# Side-chain swaps in a minibinder against ribosomal RNA large subunit methyltransferase H

The target was bacterial ribosomal RNA large subunit methyltransferase H.

Target sequence: MLRIKLIVVDRTRQPFLREGEAFYIQRIRRYAVMDWNEVRPAKIRKGRPEEEILGEEAENIVKRITPKDYTVAMERSARSRTSEEMALWLEGLQQKGVECVAFLIGGPLGLAKDVLAGAREGFSLSRLTLTHEMSRLVLLEQLYRAFTILRGEKYHK

Starting binder sequence: HPSSGAPLNDEEYEEALAQLLAKSARILAAVKANASEDDLDEAVAEVFRDFKDDLDDIKRRAAQ

Predicted complex (target, then binder):
Amino acid sequence: MLRIKLIVVDRTRQPFLREGEAFYIQRIRRYAVMDWNEVRPAKIRKGRPEEEILGEEAENIVKRITPKDYTVAMERSARSRTSEEMALWLEGLQQKGVECVAFLIGGPLGLAKDVLAGAREGFSLSRLTLTHEMSRLVLLEQLYRAFTILRGEKYHK
Amino acid sequence: HPSSGAPLNDEEYEEALAQLLAKSARILAAVKANASEDDLDEAVAEVFRDFKDDLDDIKRRAAQ
Repeated sequence: MLRIKLIVVDRTRQPFLREGEAFYIQRIRRYAVMDWNEVRPAKIRKGRPEEEILGEEAENIVKRITPKDYTVAMERSARSRTSEEMALWLEGLQQKGVECVAFLIGGPLGLAKDVLAGAREGFSLSRLTLTHEMSRLVLLEQLYRAFTILRGEKYHK
Repeated sequence: HPSSGAPLNDEEYEEALAQLLAKSARILAAVKANASEDDLDEAVAEVFRDFKDDLDDIKRRAAQ
């Protein structure tokens, strides 16, 4: 069974988004092993360089990655996929013997350049800015929808 | 429901996202208070599916 690791910066605070995360994680567990990893955010303060904030968060993210993880950095300028393309992509990874896919979602400032450069690929949920918390729910819904397509289930129409 | 398909500027986009979250949270609370135990799982699923569909519509309007 494929393992899906989500490495996210800070906990989700918005109650609706927290409930949506729990809902889709539970449903995805029919198809995959789900690992939810919340890493410590760096403090954002006036005058603190963004690169320093991103670097601190990158250290925390990298600690949760193992050498066998297929890393996917969430970045709005990266490739996007339709629901059908996402389903084929997941199936293709399993056929290649990928055991764990690790999705990396940054905090409010995004992901450090080193994290983006080190990932196996980038993936975009939207060209438009989404909050980091909304991105988590959108990704989980896309993953669930992709699995329902692979199983011929009626969630995707 | 808000008119779909109308273009959004950046401020309207952010306001639309905030309104969507507030609306969806109210609907979820109502579903949890009123749905029968037999219907609850499907009713909750519909809330999150509708949230995603509405989010996709907001994104399309902002991209115009």

All structures and binding effects described here were inferred by computation, not observed in experiments.

## Step 1: Ala25Phe and Leu55Ala

Swapping Ala25Phe in the binder's first helix and Leu55Ala in its second sent computed binding far down, and the starting design was kept. Ala25 had only grazed the target's Phe16, while Leu55 had rested against the target's Met134. The variant had no reliable bound structure, so its contacts could not be read. A ring may have crowded a space suited to a methyl group, or shortening the leucine may have left a gap. With both changed together, neither could be singled out.

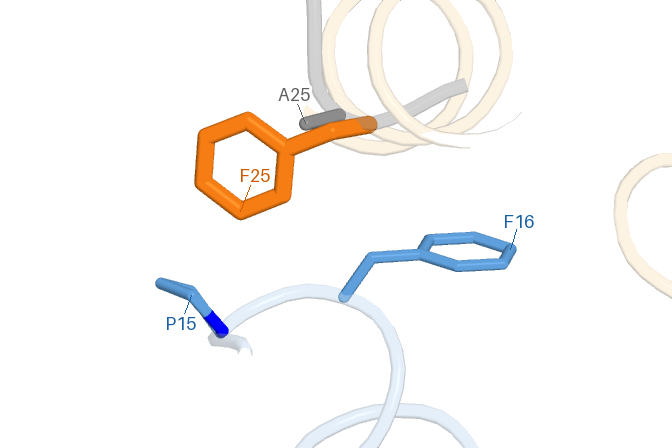
Ala25Phe beside the target's Pro15 and Phe16, with the old side chain in gray, the new one in orange and target residues in blue. The close-ups each come from a single predicted structure, whose polar contacts are dashed; the description keeps to bonds found in a majority of the models.

## Step 2: Ala63Met

With Ala63Met, near the end of the binder's second helix, computed binding went up, and the variant became the best design so far. Alanine had scarcely reached Leu128, in a target loop, whereas methionine packed against it. Methionine is long, flexible and nonpolar, so it probably bridged the gap and covered more of the leucine's oily surface.

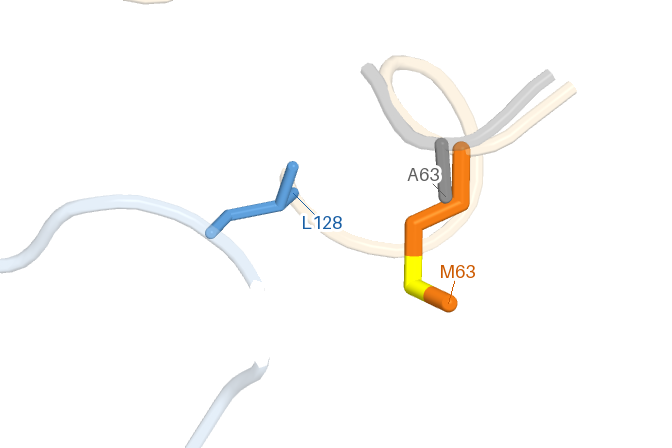
Ala63Met with the target's Leu128.

## Step 3: Phe48Pro and Leu55Ala

Computed binding fell steeply when Phe48Pro and Leu55Ala were made in the second helix, and both were discarded. The binder's Phe48 had lain along a target helix, touching Phe16, Glu19, Gly20, Phe23 and Tyr24. Glycine has no side chain, so it can leave room on a helix surface for just such a ring.

No dependable pose emerged for the variant. Proline removed the ring and, lacking a backbone NH, may also have disrupted the helix. However, Leu55Ala again shortened the side chain facing the target's Met134 and could have shared the blame.

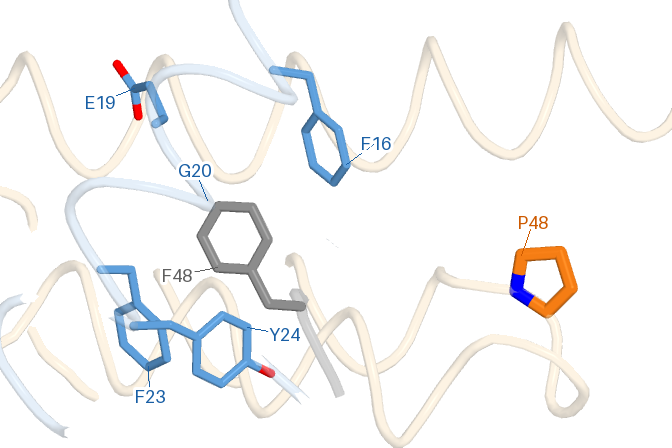
Phe48Pro, with the variant laid onto the earlier design's pose, beside the target's Phe16, Glu19, Gly20, Phe23 and Tyr24.

## Step 4: Leu21Phe and Arg49Glu

Leu21Phe in the first helix and Arg49Glu in the second brought computed binding down, so neither was carried forward. The binder's Leu21 had touched the target's Leu17, and phenylalanine added the target's Phe16 and Met134. Arg49 had lain against Tyr155, His156 and Lys157 at the target's C-terminus, hydrogen bonding to the backbone of His156. Glutamate, shorter and oppositely charged, held no lasting contact.

The binder also shifted. Its Tyr13 lost a hydrogen bond to the backbone of the target's Thr129, its Leu17 left the target's Met134, and its Val47 left the target's Phe16. The ring's local gains apparently did not offset these losses.

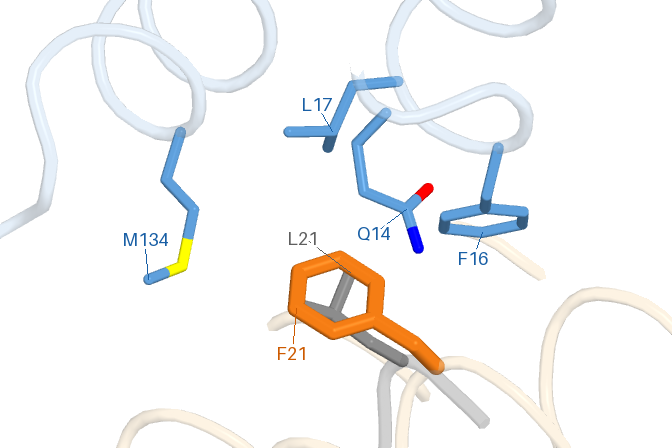
Leu21Phe among the target's Gln14, Phe16, Leu17 and Met134.

## Step 5: Ser24Asn and Leu28Lys

The first-helix swaps Ser24Asn and Leu28Lys produced a large drop in computed binding and were set aside. The binder's Ser24 had sat against the target's Phe16, and Leu28 against both Phe16 and Glu19. The variant could not be placed with confidence. Lysine might seem a natural partner for Glu19, but both swaps put strongly polar groups beside an aromatic ring, where shedding their water would probably be costly.

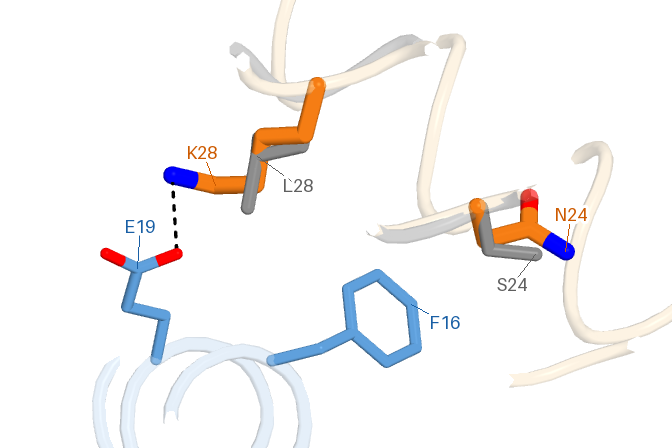
Leu28Lys and Ser24Asn with the target's Phe16 and Glu19.

## Step 6: Leu21Phe

On its own, Leu21Phe drove computed binding far down, leaving the best design so far unchanged. Where leucine had packed against the target's Leu17, the variant offered no trustworthy pose. This isolated the ring as unfavorable, perhaps because it was too broad and rigid for the space. The contacts did not explain why the loss had been smaller with Arg49Glu present.

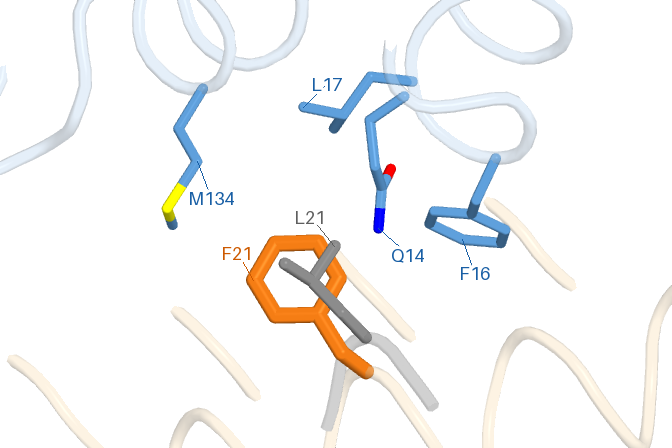
Leu21Phe as a single swap, with the target's Gln14, Phe16, Leu17 and Met134.

## Step 7: Leu17Val and Val44Ile

Computed binding went down with Leu17Val in the first helix and Val44Ile in the second, and the pair was not kept. The binder's Leu17 had packed against the target's Met134, which the shorter valine only brushed. At position 44, isoleucine met the target's Phe23 just as valine had.

Elsewhere, the binder's Leu21 gained contact with the target's Phe16, its Phe51 with Met134, and its Asp53 formed a salt bridge with the target's Arg145. These additions did not rescue the design. Valine's shorter reach and weaker preference for helices were plausible causes, although that swap was not tested alone.

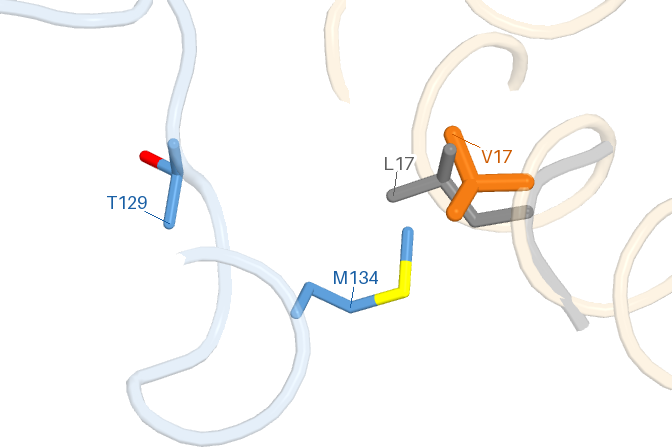
Leu17Val near the target's Thr129 and Met134.

## Step 8: Leu17Phe

Leu17Phe also took computed binding down, and the binder kept its leucine. The ring still packed against the target's Met134. The binder's Leu21 now reached that methionine too, but its Leu55 lost contact with it. Extra bulk thus seemed to rearrange the packing without improving it. Together with the valine variant, this suggested that leucine's size and shape suited position 17.

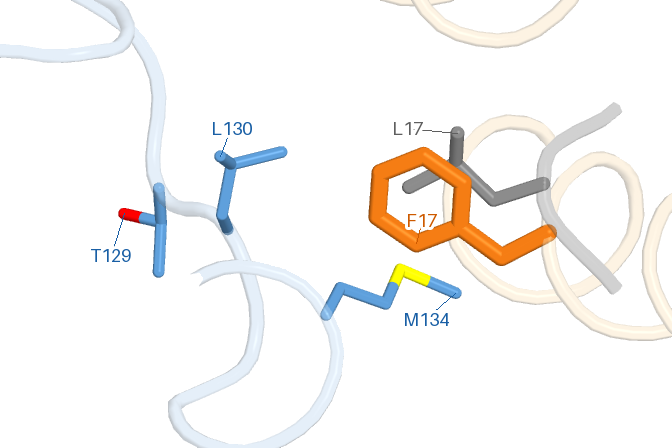
Leu17Phe with the target's Thr129, Leu130 and Met134.

## Step 9: Glu42Asn

After Glu42Asn in the second helix, computed binding went down, and the swap was dropped. The binder's glutamate had made only glancing contact with the target's His156, and asparagine had no stable partner. So small a change in contacts hardly explained the result. The lost charge, or asparagine's poorer fit to a helix, may have mattered.

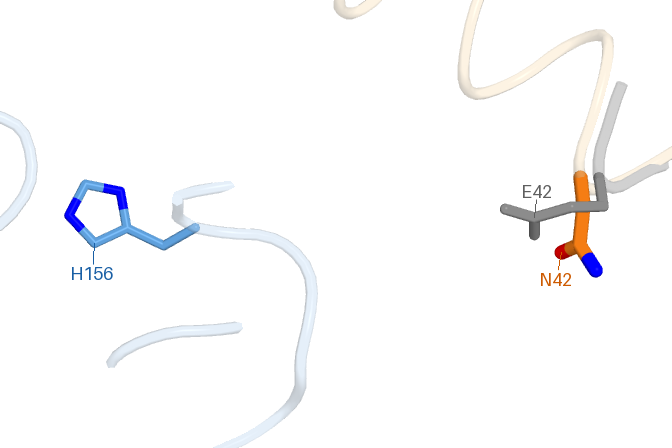
Glu42Asn near the target's His156.

## Step 10: Lys32Tyr

Lys32Tyr, in the first helix, caused computed binding to plunge and was rejected. The binder's lysine had formed a salt bridge with the target's Glu19, and without it no convincing pose was found. Tyrosine can donate a hydrogen bond, but it is neutral and bulky. The result suggested that a flexible, positively charged side chain suited this spot.

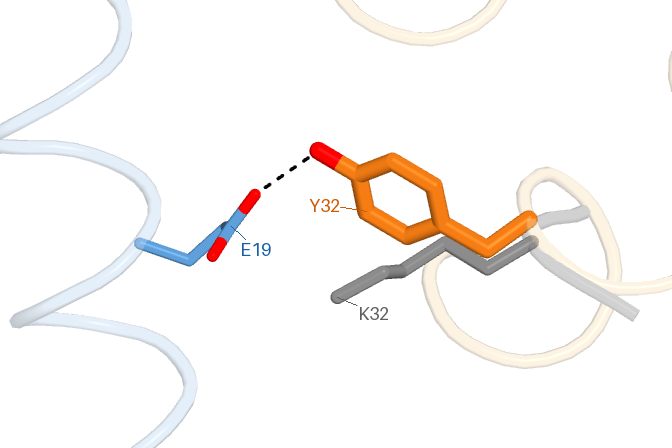
Lys32Tyr with the target's Glu19.

## Step 11: Leu28Phe and Phe51Val

Combining Leu28Phe in the first helix with Phe51Val in the second sent computed binding sharply down, so the best design so far stood. Both binder residues had touched the target's Phe16, with Leu28 also meeting Glu19 and Phe51 also meeting Leu137. The variant's placement was too uncertain to interpret. Although both positions stayed nonpolar, one may have become crowded and the other underfilled. Shape probably mattered here as well as hydrophobicity.

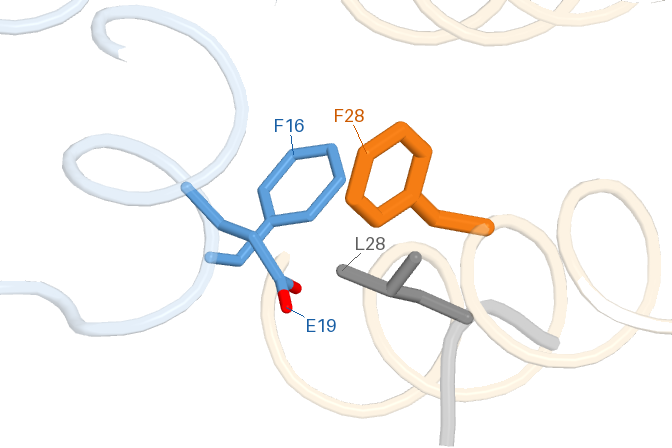
Leu28Phe beside the target's Phe16 and Glu19.

## Step 12: Leu21Trp and Asp41Gly

Computed binding went far down for Leu21Trp in the first helix plus Asp41Gly in the second, and neither was retained. The binder's Leu21 had contacted the target's Leu17, and Asp41 had formed a salt bridge with the target's Arg27. No reliable pose remained. Since phenylalanine had already fared badly at position 21, the larger tryptophan was a likely culprit. Glycine, however, also removed a charge and could have loosened its helix.

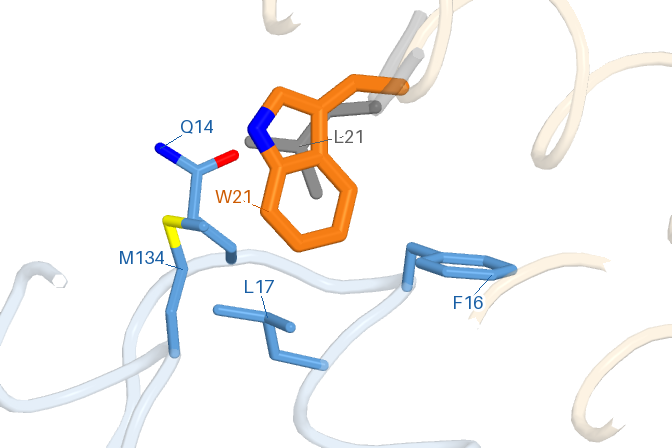
Leu21Trp among the target's Gln14, Phe16, Leu17 and Met134.

## Step 13: Ala25Gly and Lys59Leu

With Ala25Gly in the first helix and Lys59Leu in the second, computed binding went up, giving a new best design so far that also kept Met63. The binder's Ala25 had by now been packing against the target's Phe16, which glycine only skimmed. Lys59 had touched the target's Leu128, and leucine touched both Leu128 and Ser126.

Leucine plausibly gave this loop a better nonpolar partner, with no charge to bury. Glycine may have eased the fit around Phe16 or merely been tolerated, as the two effects were not separated.

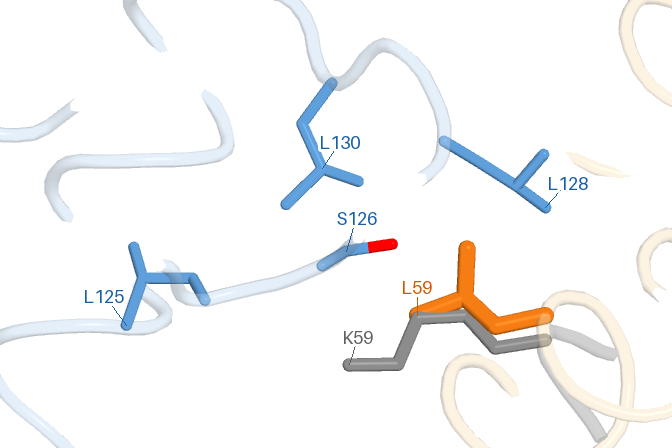
Lys59Leu with the target's Leu125, Ser126, Leu128 and Leu130.

## Step 14: Asp41Trp and Phe48Gln

The second-helix swaps Asp41Trp and Phe48Gln pushed computed binding far down and were abandoned. In the best design so far, the binder's Asp41 had only lightly touched the target's Phe23 and Arg27, whereas Phe48 still spread across the surface around the target's Gly20. The variant lacked a credible pose. Glutamine suits helices far better than proline does, so losing the aromatic ring was an explanation that fitted both position 48 variants. Each, though, came with a second swap.

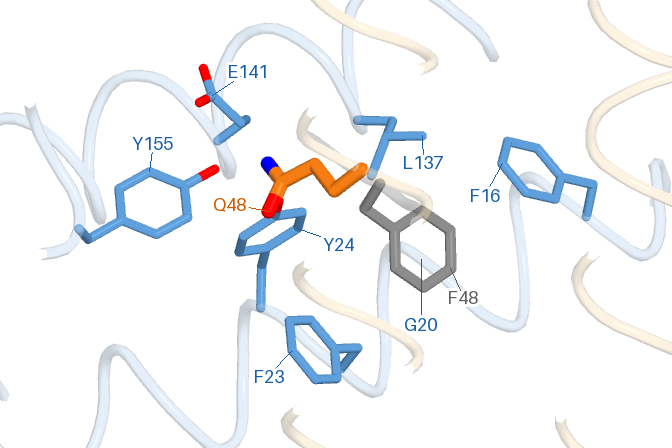
Phe48Gln, with the variant laid onto the earlier design's pose, beside target residues including Phe16, Gly20, Phe23 and Tyr24.

## Step 15: Gly25Ser and Val44Leu

Computed binding held about level with Gly25Ser in the first helix and Val44Leu in the second, so the best design so far was not replaced. The binder's serine brushed the target's Phe16, as glycine had, and also Gln14. Leucine took over valine's contact with the target's Phe23. Unless opposing effects cancelled, position 25 tolerated another small residue and position 44 another aliphatic one.

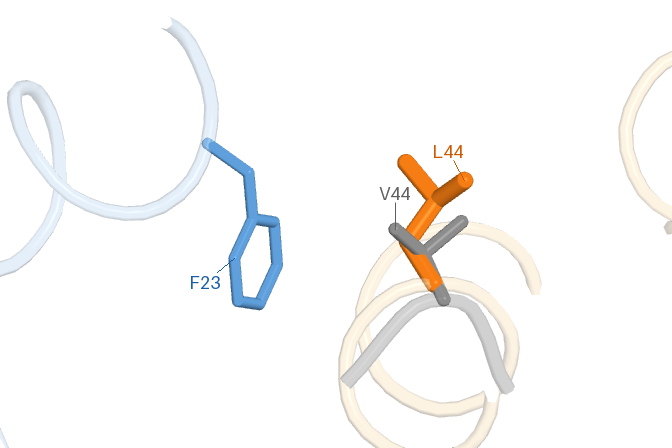
Val44Leu beside the target's Phe23.

## Step 16: Val44Ile and Lys52Phe

Val44Ile and Lys52Phe, both in the second helix, moved computed binding up and were kept. The binder's isoleucine preserved the contact with the target's Phe23. Lys52 had packed against the target's Glu141, while phenylalanine reached Tyr24, Leu137 and Val138 as well. Elsewhere, the binder's Leu21 and Phe51 gained the target's Met134, and its Ala62 gained Leu128. Its Leu17 lost Met134, and its Arg49 lost the target's Tyr155.

The ring probably filled a largely nonpolar patch that lysine had left unused. It was the likelier source of the gain, since Val44Ile had also appeared in a poorer variant, but it was never tested alone.

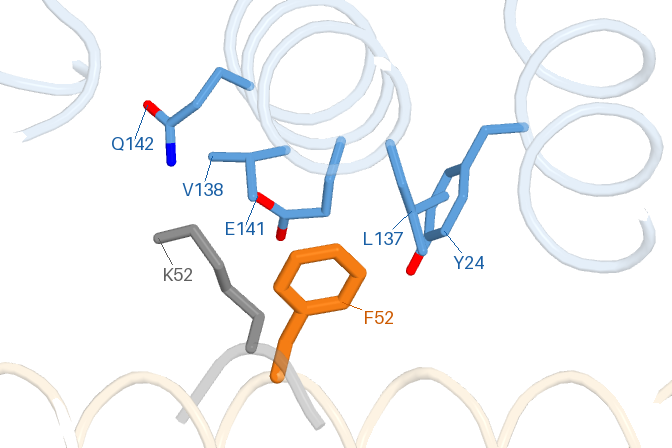
Lys52Phe with the target's Tyr24, Leu137, Val138, Glu141 and Gln142.

## The resulting design

The best design overall came from step 16 and carried Ala25Gly, Val44Ile, Lys52Phe, Lys59Leu and Ala63Met. Its computed binding was far above that of the starting design, and its interface was predicted with confidence.

Final binder sequence: HPSSGAPLNDEEYEEALAQLLAKSGRILAAVKANASEDDLDEAIAEVFRDFFDDLDDILRRAMQ

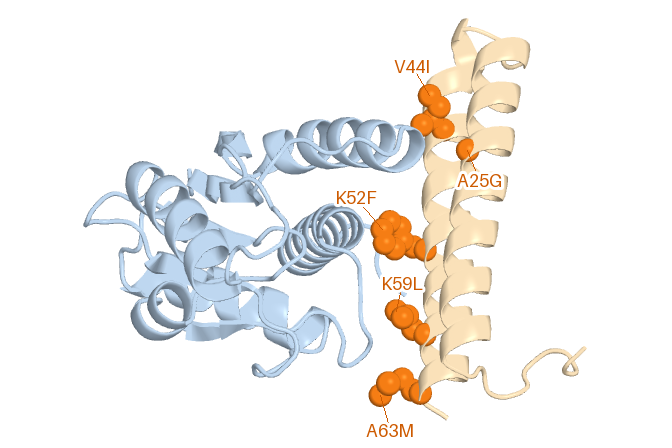
The whole final complex, with the target in pale blue, the binder in pale orange and side chains that differ from the start as orange spheres.

## What this target wanted from a binder

The predictions favored an aromatic center on the binder's second helix. Phe48 lay over the target's Gly20 and its neighbors, Phe51 against Phe16, Met134 and Leu137, and Phe52 against Tyr24, Leu137, Val138 and Glu141. Beside them, a medium-sized aliphatic residue at binder position 44 covered the target's Phe23.

On the first helix, the predictions favored leucines at 17, 21 and 28, small residues at 24 and 25, and lysine at 32 opposite the target's Glu19. At the target's Leu128 loop, they favored nonpolar side chains with reach, namely the binder's Leu59 and Met63, alongside its Tyr13 and that residue's hydrogen bond to the backbone of the target's Thr129.

Single swaps argued against aromatic rings at binder positions 17, 21 and 32, and against asparagine at 42. Paired swaps gave less certain warnings against removing the rings at 48 and 51, shortening Leu55, replacing Asp41 or Arg49, and placing bulky or strongly polar groups around the target's Phe16. Added bulk was predicted to help only in some places, apparently those with nonpolar target surface still to cover and room to reach it.